Reading a minibinder's interface with a Vibrio helix-turn-helix protein

The target is an HTH cro/C1-type domain-containing protein from Vibrio, possibly just one domain of it.

Target sequence: MITSLELLDMLKAEADLHSDYAVAKFLNVSHQAVSRWRNGKVMSEETATKIARILEIDEDVIILSNIVEKQKNEKAKAALLKLMAS

Starting binder, 89 residues: MSKEKLKEARLVLIKAYGNYSVGVPEAVFPLTEEALDALVKAEKNVLEKLKEIKEQLEKIAEENKGKEAAKNIEKIVEGFDEIIKILES

Predicted complex (target, then binder):
């Protein structure tokens, strides 16, 4: 599973972006949106898949991770995580 | 064209725009998005498209000569030079 925060940090590192501001400018989102991701909010699926395509990460893994990260029901979240691990 | 060169090109583009977009005219962003889309899709004409976009960015830099934005636009153009070199190698 790859979280929104992990995906953000992977992009920032691989593209050598010097600030979260630079990330926000590239993604065409507010700096506050990037700050929210650092504080546990979840990226849109569109943003997550855009980053996956850039970094050549398996989009199916990213889509599933995004769905799991959005889950509010802890039983459903745990079940999804177990299925992804098998 | 190799997947490795296309990935490297995408990362150089993102670095150039993300780090040097401060104060640049709004017209710069859609040009960088067009370039990114071509690299992601591995378009057959990607090299020609990048050269055309670079020319457009050079015109925008000239239109802004003497402003702080021109320095940043020129850094983005340098990124395009590097991308073109990667893809031609």

The target's site comprises helical residues Glu14, Ala15, Tyr21, Ala22, Lys25, Phe26, Lys50, Arg53, Ile54 and Leu55, and loop residues Asp16, Leu17, His18, Asn28 and Glu56. All structures and binding verdicts here are computed, not measured. Each candidate makes replacements in the template, the best binder so far, which changes only when stated.

1. Glu33, in the binder's second helix, forms a salt bridge with target Lys50. Were the binder to carry Glu33Asp, how would it fare? Prediction: likely far worse than the template. Asp33 only grazes Lys50. The charge is unchanged, but a side chain one carbon shorter probably cannot deliver it.

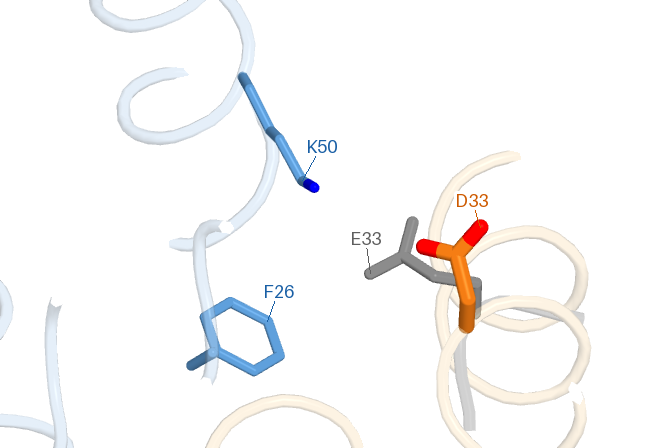
Glu33Asp near target Phe26 and Lys50, with the old side chain gray, the new one orange and target residues blue. In every panel, a dashed line is a polar contact in that particular model; the text counts only contacts that most of the models share.

2. Binder Val40, further along that helix, rests against target Arg53. Does Val40Leu bind more tightly or more loosely? Prediction: more tightly. Leu40 keeps Arg53 and also reaches target Ile54, so its extra length plausibly buries more nonpolar surface. This candidate becomes the template.

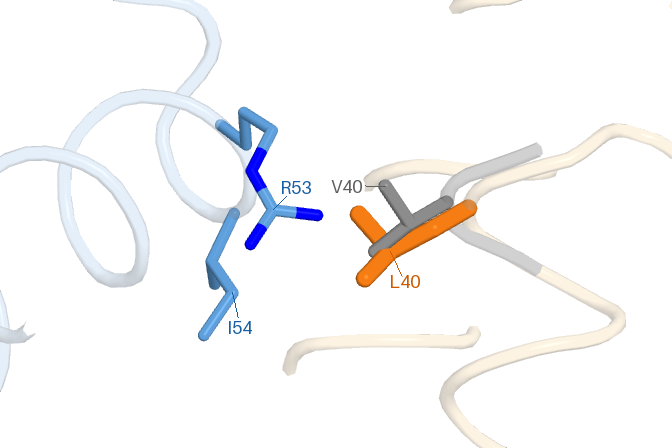
Val40Leu with target Arg53 and Ile54.

3. Gly18, in the binder's first helix, just brushes target Leu17, Ala22 and Phe26. With Gly18Met, does the binder become less sticky? Prediction: yes, much less. No reliable bound arrangement emerges. The helix probably lies too close to the target here to admit a long side chain.

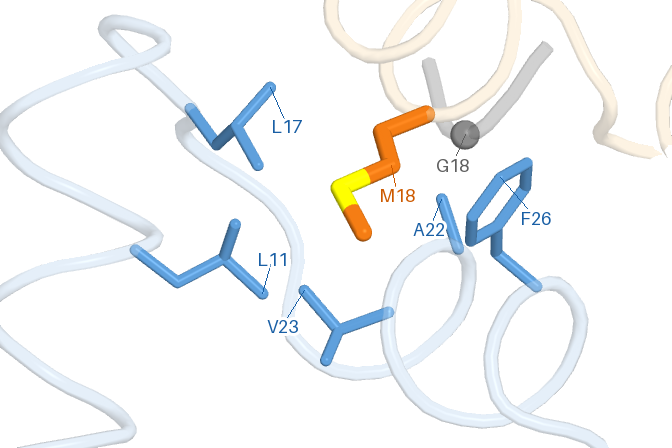
Gly18Met amid target Leu17, Ala22 and Phe26.

4. Binder Asn19 hydrogen-bonds to the backbone of target Asp16 and His18 and lies against Leu17 and His18. How would Asn19Ser fare? Prediction: likely far worse. Ser19 retains only a faint touch on Leu17. Its short hydroxyl apparently cannot replace an amide that bonds to two points on the loop.

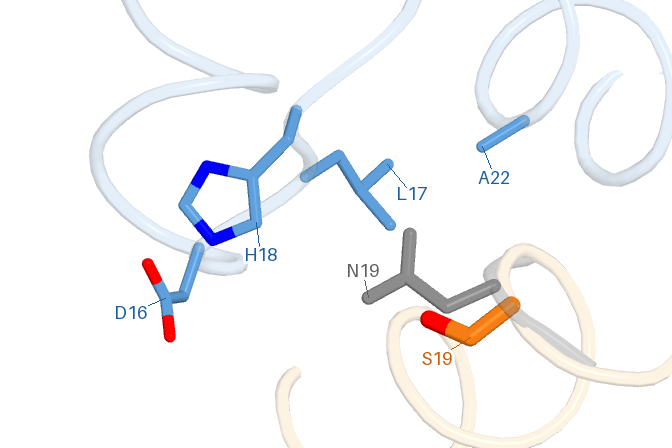
Asn19Ser beside target Asp16, Leu17 and His18.

5. Arg10, in the binder's first helix, pairs with target Glu56, leans on Ile54 and hydrogen-bonds to that residue's backbone. Is binding tighter or looser with Arg10Leu? Prediction: far looser. The model cannot place the binder with confidence. Leucine offers nonpolar bulk, but presumably the charge and hydrogen-bond donors are missed.

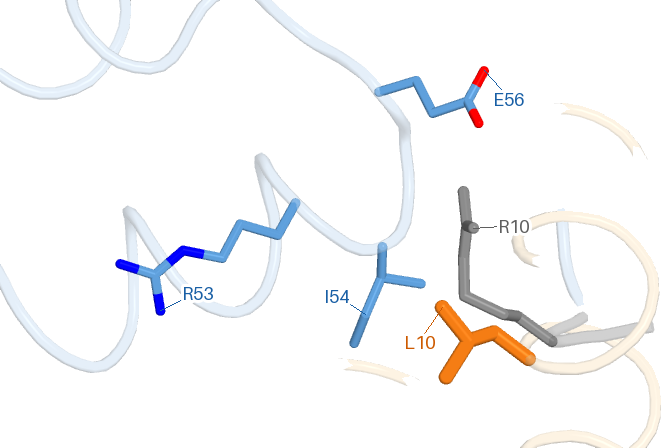
Arg10Leu near target Arg53, Ile54 and Glu56.

6. Binder Leu11, next along the helix, covers target Glu14 and Ala15. Does Leu11Lys make the binder less sticky? Prediction: yes, markedly, and its placement becomes uncertain. Although an acid lies nearby, this spot seems to favor compact nonpolar packing over a flexible, charged chain.

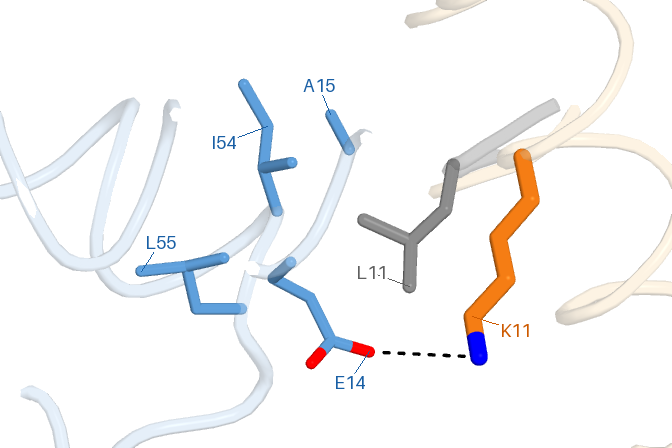
Leu11Lys near target Glu14 and Ala15.

7. On the binder's first helix, Ile14 contacts target Ala15, Leu17, Phe26 and Ile54, while Tyr17 meets Lys25 and Phe26. How would Ile14Leu/Tyr17Leu fare? Prediction: likely far worse, with no dependable model of the complex. Altered branching or the missing ring could spoil the fit; the pair cannot tell us which.

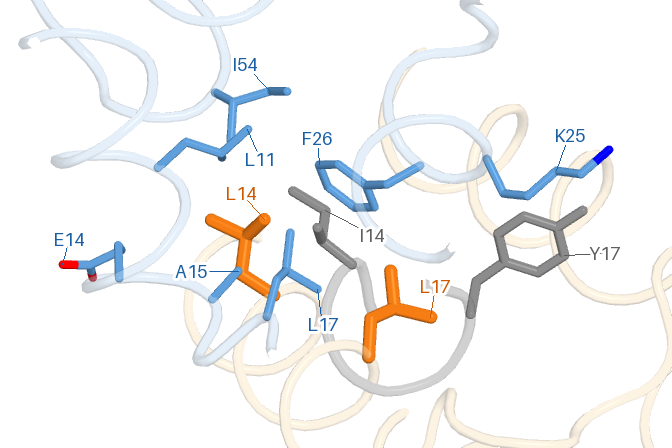
Ile14Leu/Tyr17Leu with target Ala15, Leu17, Lys25, Phe26 and Ile54.

8. Return to binder Arg10, which engages target Ile54 and Glu56. Does Arg10Ala tighten or loosen binding? Prediction: it loosens it greatly, leaving no convincing docking. Since small alanine fares as poorly as leucine, losing arginine's interactions is a likelier cause than crowding.

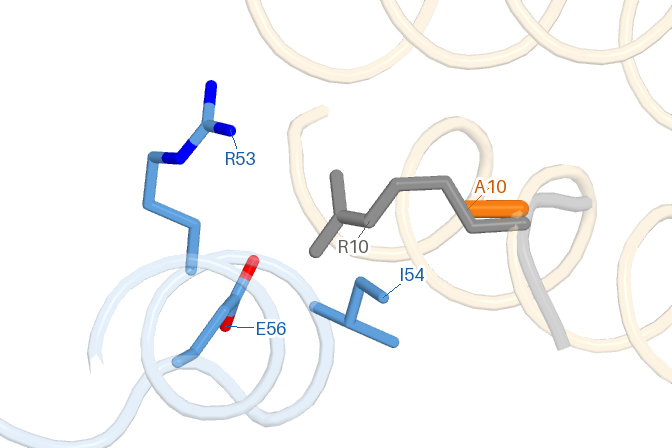
Arg10Ala near target Arg53, Ile54 and Glu56.

9. Binder Asn19 holds the target loop from Asp16 to His18. Is the binder less sticky with Asn19Gln? Prediction: yes, far less. Gln19 merely skims target Leu17 and Ala22, and binder Ile14 loses Leu17. The amide survives, but one extra carbon probably carries it past its backbone partners.

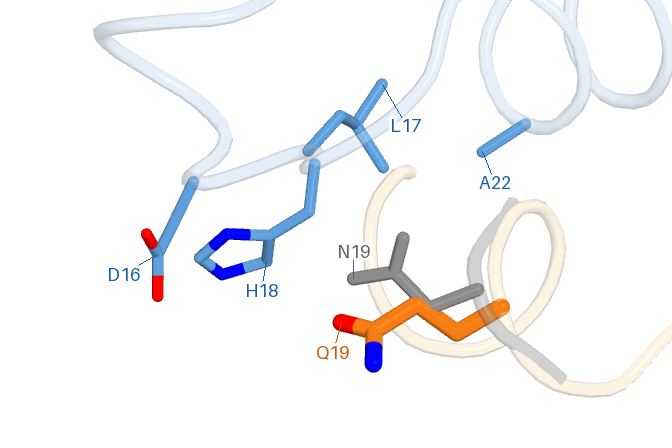
Asn19Gln beside target Asp16, Leu17, His18 and Ala22.

10. Binder Arg10 offers a hydrogen bond to target Ile54 and a positive charge to Glu56. How would Arg10Gln fare? Prediction: likely far worse, without a trustworthy binding position. Glutamine can donate hydrogen bonds but is shorter and neutral, suggesting that polarity alone is insufficient.

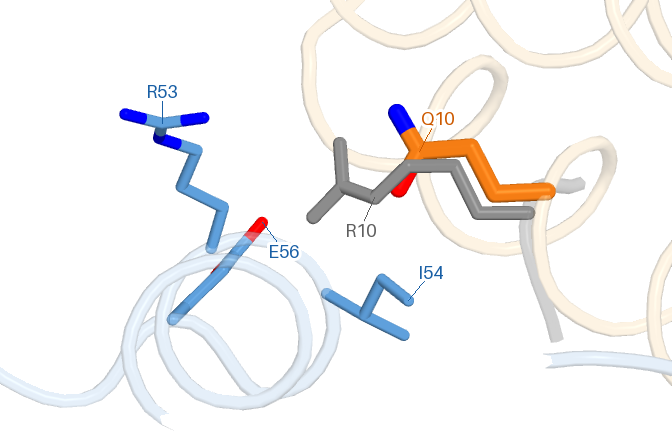
Arg10Gln near target Arg53, Ile54 and Glu56.

11. Binder Asn19 bonds to the backbone of target Asp16 and His18, and binder Leu40 sits against Arg53 and Ile54. Does Asn19Leu/Leu40Ile bind more tightly or more loosely? Prediction: much more loosely, and the complex is poorly defined. Leucine's side chain cannot hydrogen-bond, which fits the other losses at position 19, though Ile40 may contribute.

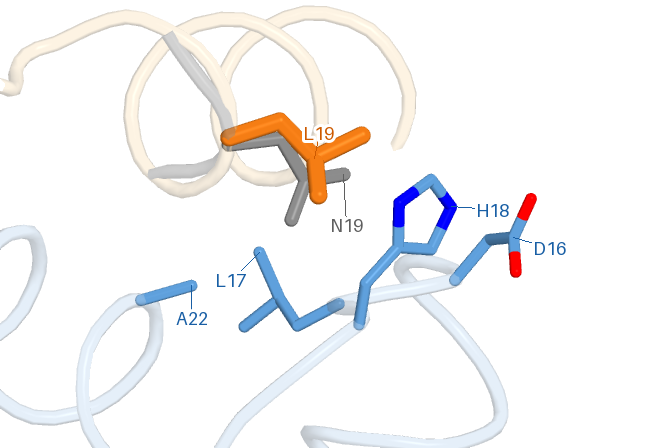
Asn19Leu, overlaid on the template's pose, beside target Asp16, Leu17 and His18.

12. In the binder's second helix, Leu36 touches target Phe26 and Ile54, and Leu40 touches Arg53 and Ile54. Does Leu36Glu/Leu40Val reduce stickiness? Prediction: yes, sharply; no firm arrangement is found. Valine undoes the earlier gain, while glutamate faces a nonpolar patch where burying charge is probably costly. Their shares remain unseparated.

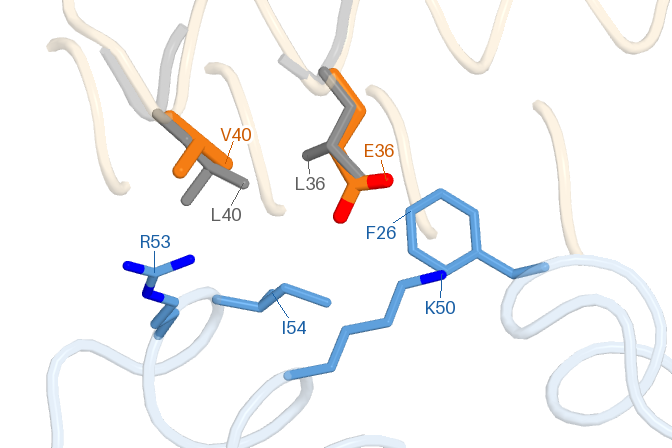
Leu36Glu/Leu40Val with target Phe26, Arg53 and Ile54.

13. Lys7, in the binder's first helix, pairs with target Glu14, hydrogen-bonds to Leu55's backbone and contacts Leu55 and Glu56. Binder Ser21, in a loop, touches target Lys25. How would Lys7Glu/Ser21Leu fare? Prediction: likely far worse, with the binder's position unresolved. Glu7 may be repelled by the target's two acids, but Leu21 could also matter.

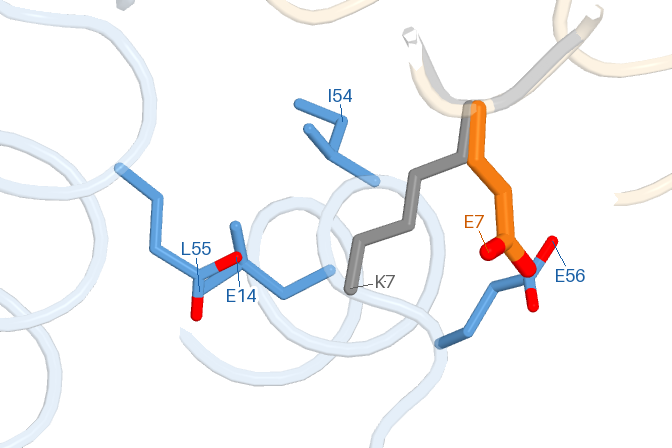
Lys7Glu, overlaid on the template's pose, near target Glu14, Leu55 and Glu56.

14. Binder Leu11 lies over target Glu14 and Ala15. Is the grip tighter or looser with Leu11Asn? Prediction: far looser, with no credible bound structure. Asparagine roughly shares leucine's shape but is polar, so this result, like lysine's, points to a need for nonpolar contact.

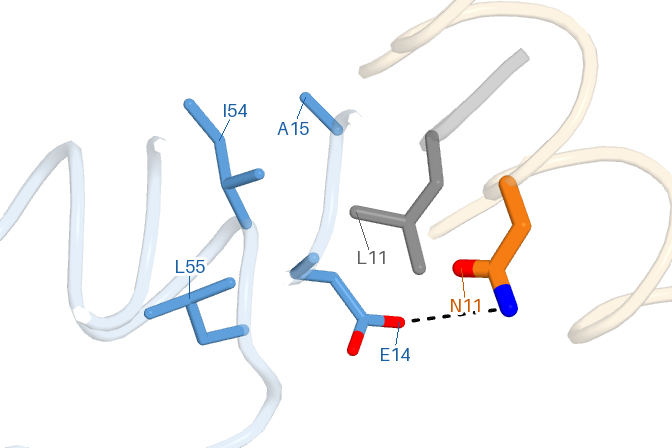
Leu11Asn near target Glu14 and Ala15.

15. Binder Tyr17 rests on target Lys25 and Phe26. Does Tyr17Met leave the binder less sticky? Prediction: yes, by a wide margin. Met17 keeps only Phe26. Binder Val22 picks up target Lys25 and binder Arg10 settles against Glu56, but binder Asn19 loses its bond to Asp16, and both it and binder Ile14 lose target Leu17. The broad ring may help seat the whole helix.

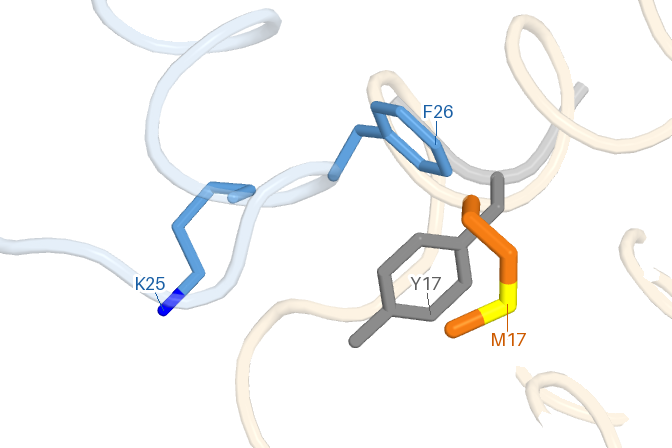
Tyr17Met with target Lys25 and Phe26.

16. In the binder's second helix, Phe29 meets target Asn28 and Glu33 pairs with Lys50. How would Phe29His/Glu33Asp fare? Prediction: likely far worse. Neither new residue keeps a stable target contact, and binder Tyr17 loses Lys25. Glu33Asp is already costly alone, so histidine's effect remains unclear.

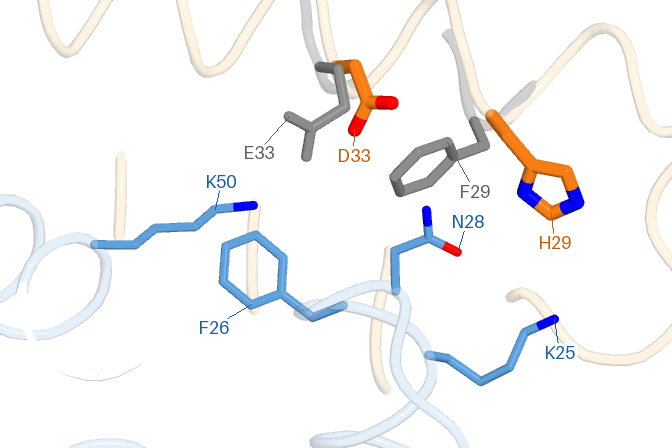
Phe29His/Glu33Asp near target Lys25, Phe26, Asn28 and Lys50.

17. Binder Leu11 contacts target Glu14 and Ala15, and binder Ser21 contacts Lys25. Does Leu11Tyr/Ser21Trp bind more tightly or more loosely? Prediction: far more loosely. Both rings keep those partners, and Tyr11 adds target Leu55. However, binder Lys7 abandons Glu14 and Leu55 for a salt bridge with Glu56. Tyrosine may be displacing it, though tryptophan cannot be cleared.

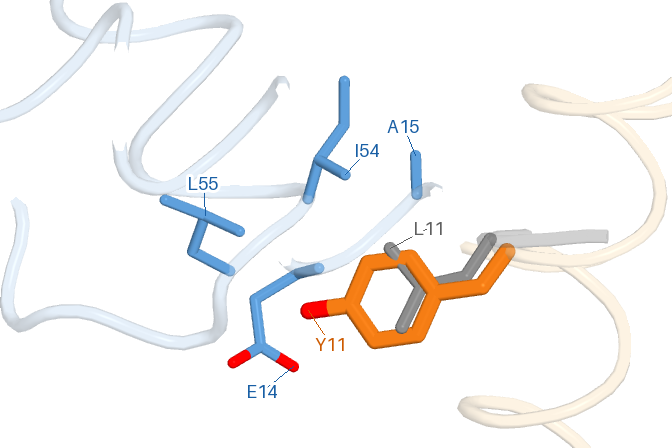
Leu11Tyr near target Glu14, Ala15 and Leu55.

18. Binder Ile14 contacts target Ala15, Leu17, Phe26 and Ile54, and binder Phe29 meets Asn28. With Ile14Ala/Phe29Arg, is the binder less sticky? Prediction: no, stickier. Ala14 touches only Phe26, while Arg29 lies against Asn28 and hydrogen-bonds to it and to target Lys25's backbone. Binder Tyr17 loses Phe26, and binder Glu33 loses its salt bridge, so that bridge appears dispensable here. New hydrogen bonds or relieved crowding could explain the gain; neither replacement is tested alone. This candidate becomes the template.

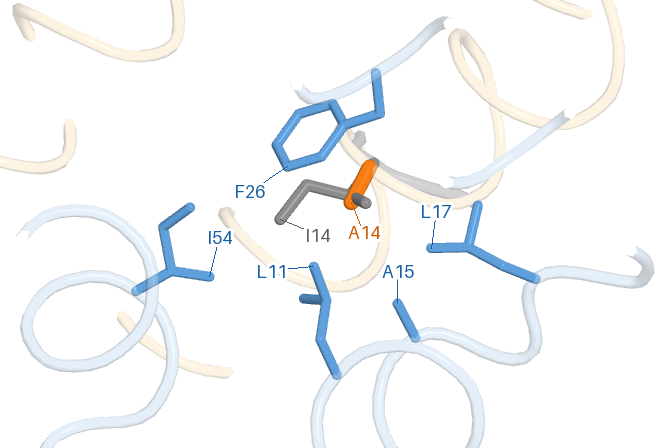
Ile14Ala amid target Ala15, Leu17, Phe26 and Ile54.

19. Binder Ala14 now touches target Phe26, and binder Arg29 bonds to Lys25 and Asn28. How would Ala14Gly/Arg29Met fare? Prediction: likely on par, so the template stays. Gly14 grazes target Leu17 and Phe26, and Met29 contacts Asn28 without hydrogen bonds. Binder Glu33 regains its bridge to Lys50 and touches Asn28, while binder Ser21 meets Lys25, perhaps compensating.

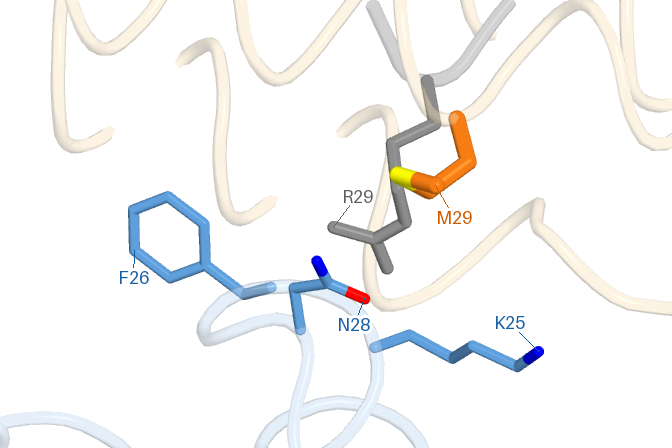
Arg29Met with target Lys25, Phe26 and Asn28.

The best design overall is candidate 18, carrying Ile14Ala/Phe29Arg/Val40Leu. Its interface is confidently modelled, and it is predicted to bind far better than the starting binder.

Final sequence: MSKEKLKEARLVLAKAYGNYSVGVPEAVRPLTEEALDALLKAEKNVLEKLKEIKEQLEKIAEENKGKEAAKNIEKIVEGFDEIIKILES

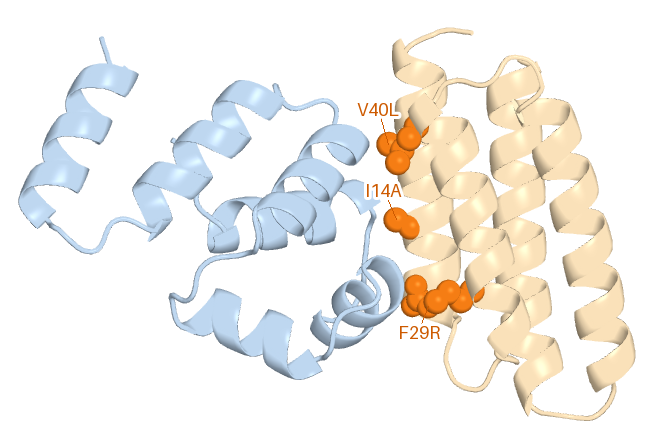
The final complex, with the target pale blue, the binder pale orange and side chains that differ from the start as orange spheres.

What, then, does this target want? Along the binder's first helix, the predictions favor Arg10 for target Ile54 and Glu56, nonpolar Leu11 over Glu14 and Ala15, the ring of Tyr17 against Lys25, room at Gly18, and Asn19's exact reach to the backbone of Asp16 and His18. Binder Lys7 and Lys15 complement target Glu14 and Asp16, though neither is tested alone.

On the second helix, they favor Leu40 against target Arg53 and Ile54, and probably a nonpolar residue at 36 against Phe26. A small residue at binder position 14 works alongside a long one at 29, where hydrogen bonding appears optional.

The predictions argue against trading away the binder's Arg10 or Tyr17, resizing Asn19, making position 11 polar, adding bulk at 18 or shortening Glu33. Here even conservative replacements can be costly, and more contact need not mean better predicted binding.